Engineer: Which surface does this 85-residue minibinder cover on its target, a DUF4440 domain-containing protein from an unclassified Sphingomonas?

Target: MAKAPEAATPGKKILGDEPASSPSAIAAKETVDRYFSFIRAGDYDKAYVLWGDRGGDTRGTLKTFSDGFKIYSVFEPVTGEPTAIKMTDGKQYILVTATIDVKNRKKGTTAHREGVVMLRRSADPTETDPEKKEWRIWGVDIRVKN

Starting binder: MTLQEAADIALEVMILLDKIEDILDATNGLAKDSPEVLAKEKEAEKLFRKVISYFIGPKEAKKRKMSPKQIMDIFKGPFNPDDLQ

Folding the sequences together gives this model.
């Protein structure tokens, strides 16, 4: 005997947790791909605004942001795979793994870096700023792998 | 620790830090000694202790003197501090 489906709660938000295979998770991976592509191309103003708050989430200016990449003579990123999406407090959160092979311009040393790019977006149905509904970078944790 | 376990921890850390930022941002423009600000700062400190618990080890214990804002700044630039030369 089949159980009756549980009735949906009135007024509950439709957005929630989503698997890593979802179109939304894939879109976050694509955002990170675009971010790295802009950095490789030297299009730092376009990379900057992929951070939340139209770049303000870097907590720096476009100049301080772009200068940080100029220490490298080689910058070869590879975008990995997204995690599942976690929904809480009216926001969706996701990580995208990544590796970056770098060479320091002055020292000539090389390194292989691994970690995550951290993205979020508003899932609040009352949000009116379309930029806040897009995946935007909140933070980065990509460190030298020993 | 597996890559999946590390990613799950990193996701929880991100969520906690974002919530701390929201709580502290809600105090902007309020009197610093008001009961509301003091309560929000206490709430933020509780969440920050949970963040610290994910990072406590010999190396990170030496960094625990950093404020919540300083720890959040590690993630907010284009690279981690170890990359700035």

Analyst: Its first helix lies across target strands bearing Tyr93, Leu95, Met118 and Trp138, while its fourth helix and the following loop reach toward the target's Phe69 and Tyr72. All structures and outcomes here are computed, not measured.

Engineer: Weaker or stronger: the binder with Leu11→Phe + Phe75→Leu + Asn80→Leu?

Analyst: Weaker, by prediction. Positions 11 and 75 keep their packing, but Leu80 cannot reproduce asparagine's hydrogen bonds to the target's Asp141 and Ile142 backbone, which may contribute.

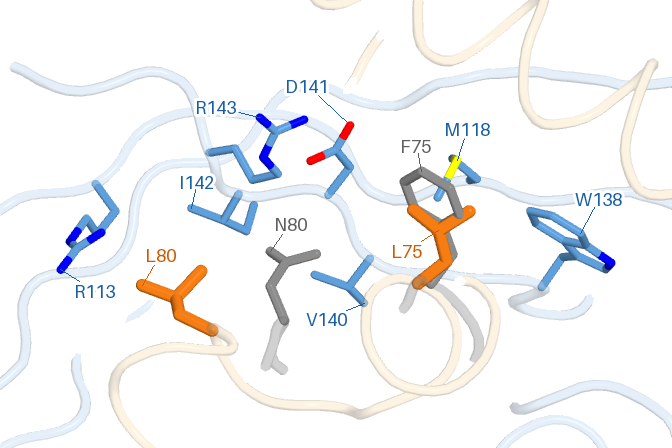
Phe75→Leu and Asn80→Leu near target Met118, Asp141 and Ile142, with old side chains gray, new ones orange and target residues blue. Each close-up shows one of several predicted models, with close polar atoms joined by dashes; the text counts only contacts that most of the models share.

Engineer: In which direction does Leu11→Ser + Met14→Gly + Asp18→Leu push binding?

Analyst: Sharply downward, with no reliable pose predicted. All three original first-helix residues touch the target's Tyr93. Serine and glycine probably leave too little hydrophobic surface to cover it.

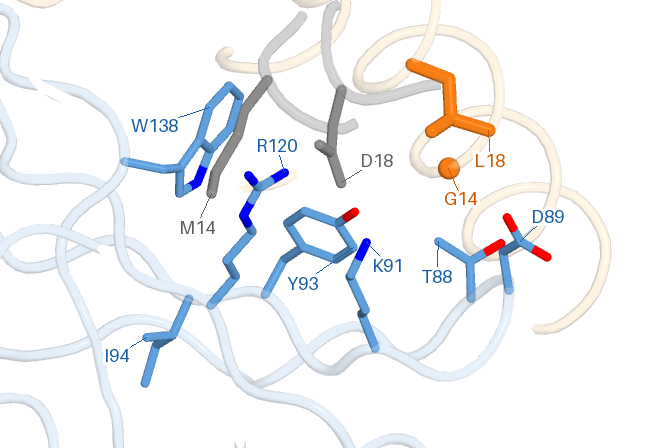
Asp18→Leu and Met14→Gly beside target Lys91, Tyr93, Arg120 and Trp138.

Engineer: Which way does binding move with Met14→Leu + Glu21→Asp + Phe75→Ser + Phe79→Tyr?

Analyst: Downward in the model, and the binder shifts. The shorter Asp21 loses the salt bridge to target Arg59, and Leu14 leaves target Tyr93. Neither Ser75 nor Tyr79 keeps a stable contact, so the losses are widespread.

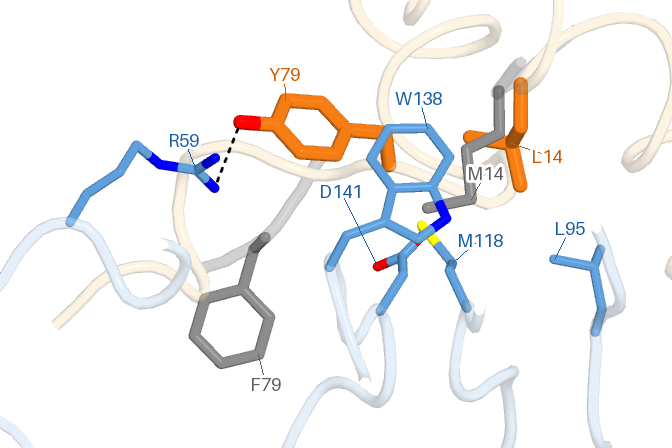
Phe79→Tyr and Met14→Leu with target Leu95, Met118 and Trp138, the old binder overlaid on the new pose.

Engineer: Does Leu11→Arg + Met14→Phe + Met72→Asp + Gln85→Ser sacrifice binding strength?

Analyst: Yes, heavily, by prediction, and the placement becomes uncertain. Arginine brings charge where Leu11 packs against target Ile94 and Leu95, and a rigid ring may not fit Met14's space. The original Met72 and Gln85 only graze the target.

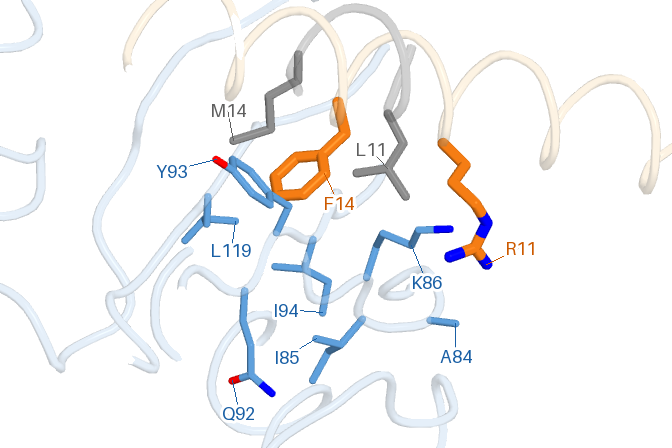
Met14→Phe and Leu11→Arg near target Tyr93, Ile94 and Leu119, overlaid on the parent's pose.

Engineer: Is the binder weaker or stronger with Met14→His + Met72→Trp + Gly77→His?

Analyst: Much weaker in the prediction, with no convincing pose. Polar histidine may suit the target's Met118 and Leu119 poorly, though added bulk at binder positions 72 and 77 could also interfere.

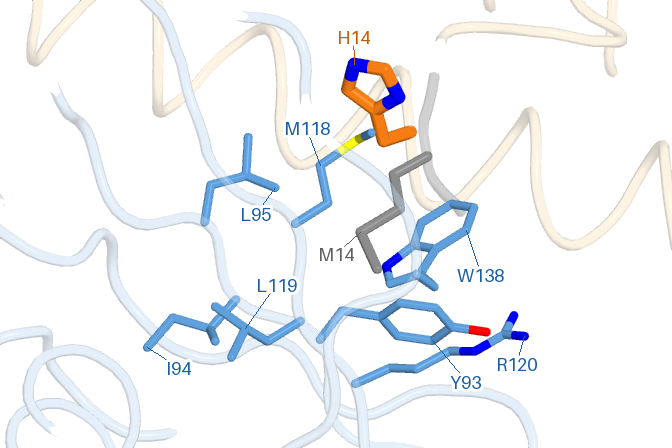
Met14→His among target Tyr93, Met118, Leu119 and Trp138.

Engineer: Where does Met14→Asn + Asp18→Leu + Lys76→Met + Gln85→Gly push binding?

Analyst: Far downward, the model suggests, and no pose is dependable. These substitutions remove Met14's hydrophobic side chain, Asp18's charge opposite target Lys91 and Arg120, and the lysine lying against target Trp138. Their effects cannot be separated.

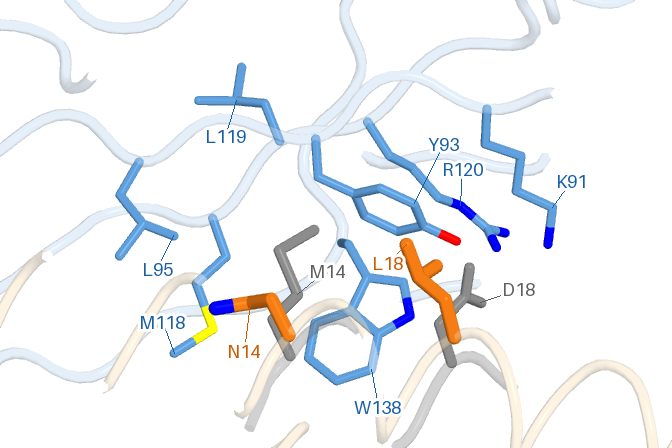
Met14→Asn and Asp18→Leu near target Lys91, Met118 and Arg120, overlaid on the parent's pose.

Engineer: Which direction does binding move with Leu11→Glu + Asp18→Met + Lys76→Thr?

Analyst: Predicted binding falls, without a trustworthy pose. Glutamate puts charge in Leu11's hydrophobic site, while methionine cannot form Asp18's salt bridges. Either could matter, as could shortening Lys76.

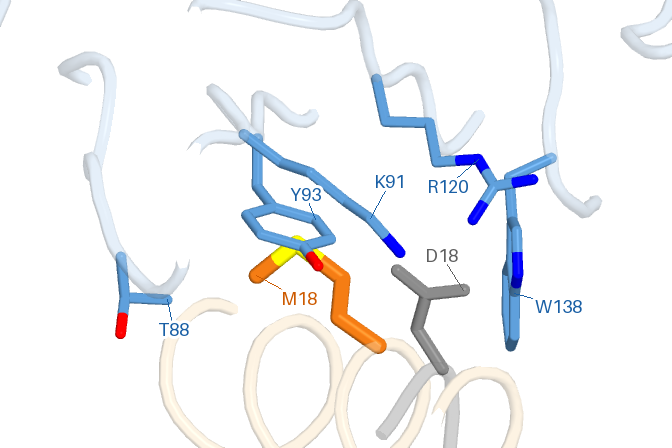
Asp18→Met beside target Lys91, Tyr93 and Arg120, overlaid on the parent's pose.

Engineer: Does Leu11→Met + Ile52→Asp + Ile74→Ala + Phe79→Met cost binding strength?

Analyst: No, predicted strength improves, and this becomes the parent sequence. Met79 keeps the contacts with target Phe69, Tyr72 and Phe75 and adds Ile100 and Arg113, perhaps through its flexibility. Met11 adds target Lys86, while Asp52 and Ala74 make little or no contact. No substitution earns the credit alone.

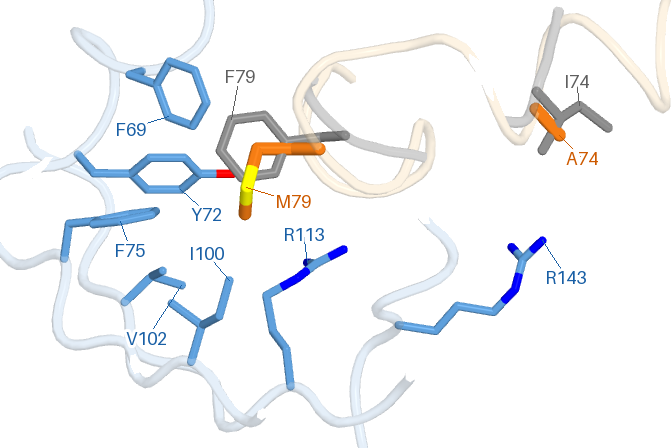
Phe79→Met and Ile74→Ala with target Phe69, Tyr72, Ile100 and Arg113.

Engineer: Weaker or stronger with Ala10→His + Met14→Val + Glu21→Gln + Asp83→Glu?

Analyst: Weaker, as modelled. His10 gains a hydrogen bond to target Asp141, but the shorter Val14 misses target Leu119. Gln21 and Glu83 lose the salt bridges to target Arg59 and Arg113, respectively.

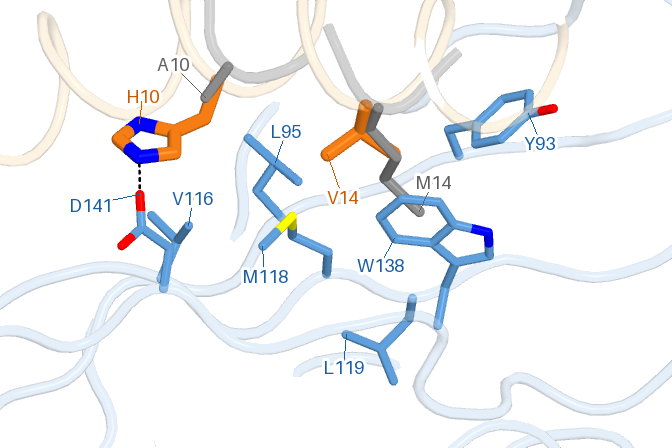
Met14→Val and Ala10→His near target Val116, Leu119 and Asp141.

Engineer: In which direction does Asp18→Leu + Lys19→Asn + Asp83→Glu push binding?

Analyst: Upward in the prediction, making this the parent sequence. The binder shifts: Leu18 gives up the salt bridges and rests on target Thr88 and Tyr93, Asn19 hydrogen-bonds to Thr88, and binder Leu3 gains packing. Glu83 has no lasting contact. Leucine at 18 is thus tolerated here, perhaps because the new contacts compensate.

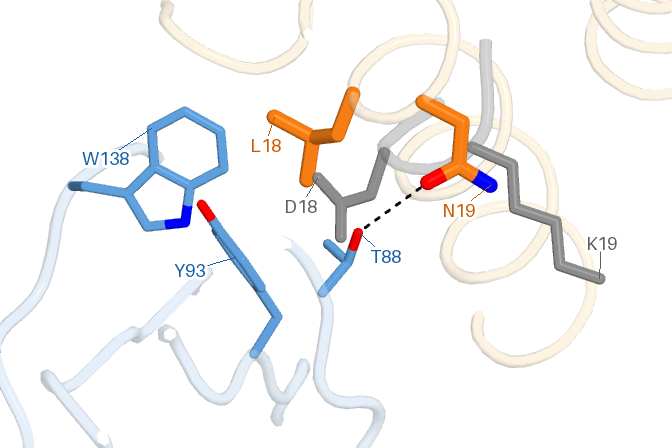
Asp18→Leu and Lys19→Asn by target Thr88 and Tyr93, the old binder overlaid on the new pose.

Engineer: Which way does binding go with Met11→Leu + Pro78→Phe + Glu83→Asp?

Analyst: Downward, by prediction, with another shift. Leu11 loses target Ile94, and Phe78 finds no partner. Asp83 pairs with target Arg143, but binder Asp52 loses the bridge it has by now formed with that arginine.

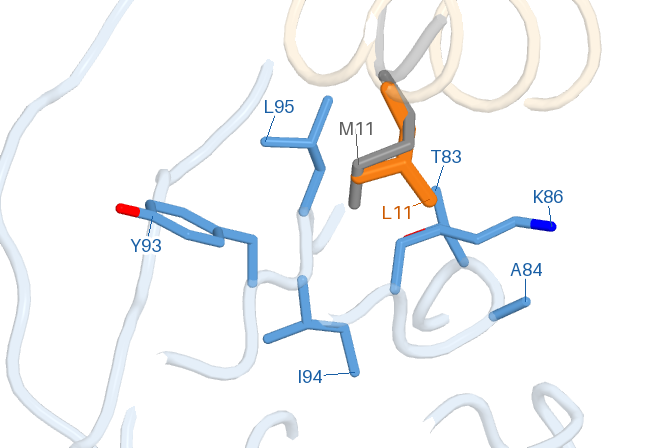
Met11→Leu beside target Lys86, Tyr93, Ile94 and Leu95.

Engineer: Does Asp8→Tyr + Ala10→Gly + Ile15→Pro + Asn80→Ile sacrifice strength?

Analyst: Yes, a great deal in the model. Pro15 touches target Thr88 and Tyr93, but proline and glycine both tend to destabilize helices, which may explain the altered pose. Tyr8 and Ile80 offer almost no contact.

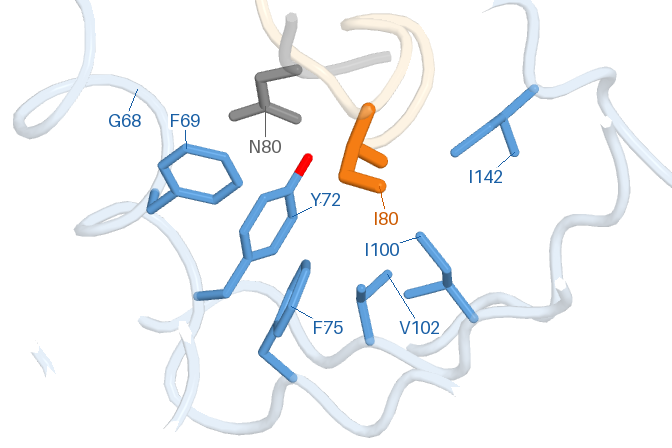
Asn80→Ile near target Gly68, Phe69 and Tyr72.

Engineer: Weaker or stronger: the binder with Met11→Leu + Leu18→Asp + Glu83→Asp?

Analyst: Stronger, by prediction, so this becomes the parent sequence. Asp18 again bridges to target Lys91 and Arg120 and hydrogen-bonds to Tyr93 and Trp138, while binder Met14 regains target Met118 and Leu119. That network plausibly helps, since the other two substitutions also appear in a losing design, although alongside Pro78→Phe.

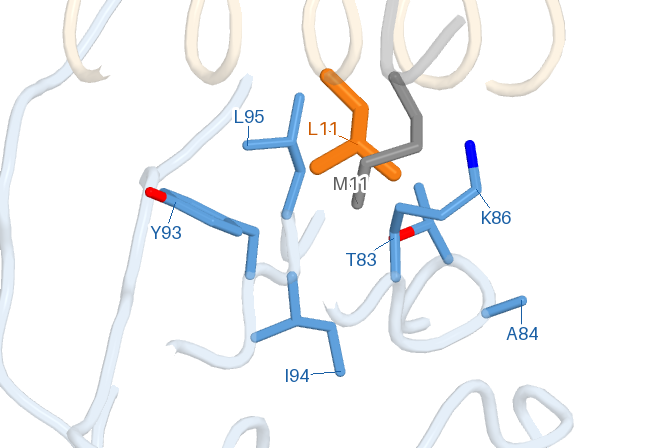
Met11→Leu against target Tyr93, Ile94 and Leu95.

Engineer: Where does Gln4→Tyr + Ala10→Met + Tyr54→Ile push binding?

Analyst: Steeply downward in the model. Tyr4 loses the hydrogen bond to the target's Pro82 backbone. Ile54, in the second helix, lacks tyrosine's hydroxyl and ring and leaves target Glu114 and Lys145. Met10 merely brushes the surface.

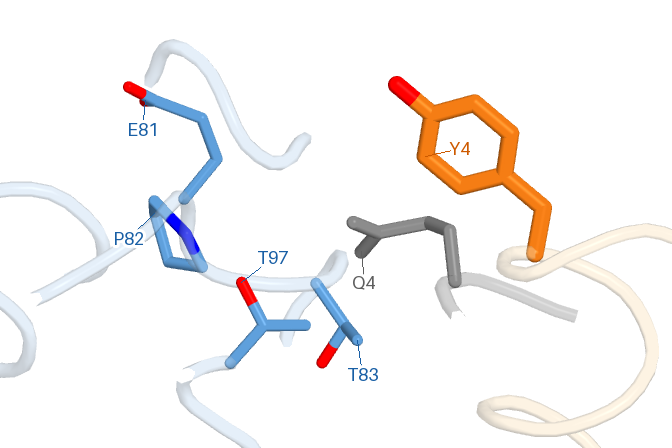
Gln4→Tyr near target Glu81, Pro82 and Thr83.

Engineer: Which direction does binding move with Arg64→Gln + Met79→Leu + Asp83→Tyr?

Analyst: Far downward, as predicted, even though Gln64 removes a like charge near target Arg143. Branched Leu79 trades target Phe69 for Arg113 and Ile142, and Tyr83 settles on nothing. Binder Asp52 and Tyr54 also lose polar contacts, which may add to the drop.

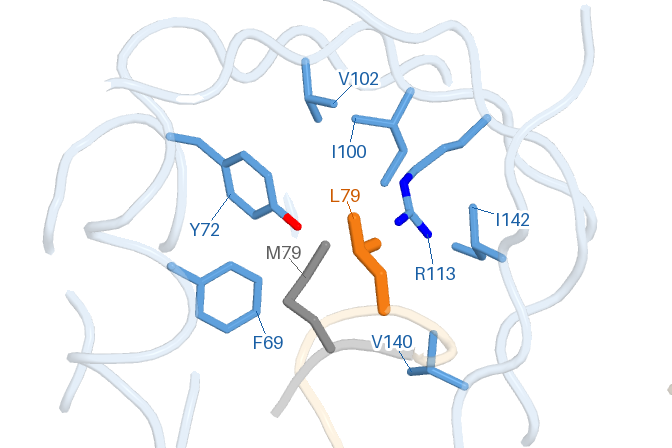
Met79→Leu among target Phe69, Tyr72, Arg113 and Ile142.

Engineer: Does Leu11→Tyr + Met14→Thr + Tyr54→Phe give up binding strength?

Analyst: Yes, the predicted loss is large. Tyr11 adds hydrogen bonds to the target backbone, but the small Thr14 loses target Tyr93, Leu119 and Arg120. Without a hydroxyl, Phe54 cannot hydrogen-bond to target Glu114.

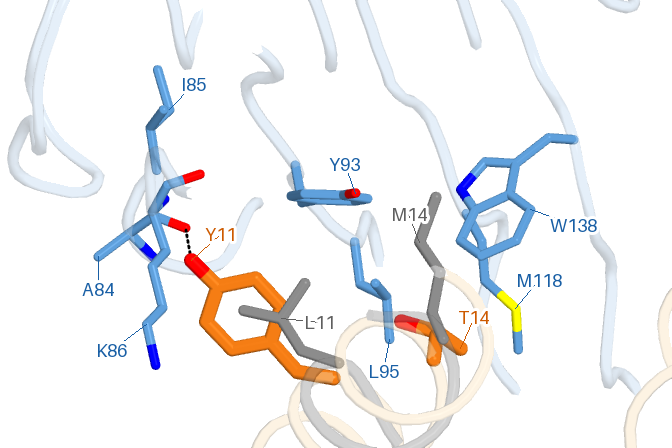
Leu11→Tyr and Met14→Thr with target Ala84, Lys86, Tyr93 and Met118.

Engineer: Weaker or stronger with Glu12→Asp + Pro78→Phe + Met79→Phe?

Analyst: Much weaker, by prediction. Asp12 keeps the salt bridge to target Lys86, but the loop loses its hold on target Phe65, Phe69 and Tyr72. Phe79 packs there in the starting binder, so replacing the neighboring proline may be what unsettles it.

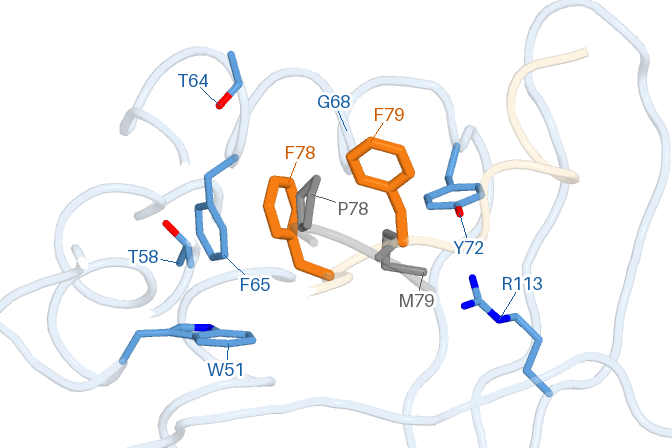
Met79→Phe and Pro78→Phe near target Phe65, Gly68 and Tyr72.

Engineer: Which design comes out best overall?

Analyst: The current parent sequence, carrying Lys19→Asn + Ile52→Asp + Ile74→Ala + Phe79→Met relative to the start. It is predicted to bind far better, with a confidently modelled interface.

Final binder: MTLQEAADIALEVMILLDNIEDILDATNGLAKDSPEVLAKEKEAEKLFRKVDSYFIGPKEAKKRKMSPKQIMDAFKGPMNPDDLQ

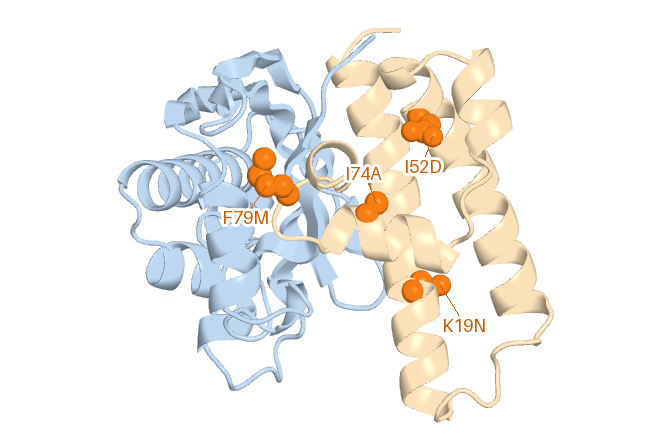
The whole final complex, with the target pale blue, the binder pale orange and side chains that differ from the start as orange spheres.

Engineer: What does this target want from a binder?

Analyst: The predictions favor a first helix with hydrophobic leucine or methionine at 11 and a long, flexible Met14 covering the target's Tyr93, Met118 and Trp138. Beside them, they favor Asp18 facing target Lys91 and Arg120, though leucine can serve, and Glu21 reaching target Arg59.

Further along, the best design places Asp52 against target Arg143, Tyr54's hydroxyl against Glu114, and Phe75 and Lys76 over Trp138. Its Pro78 and Met79 cover the target's aromatic Phe65, Phe69 and Tyr72.

The predictions argue against charge at binder position 11, proline or glycine within the first helix, and replacing Met14, Tyr54 or Pro78. Because substitutions always come in groups, each preference remains an inference.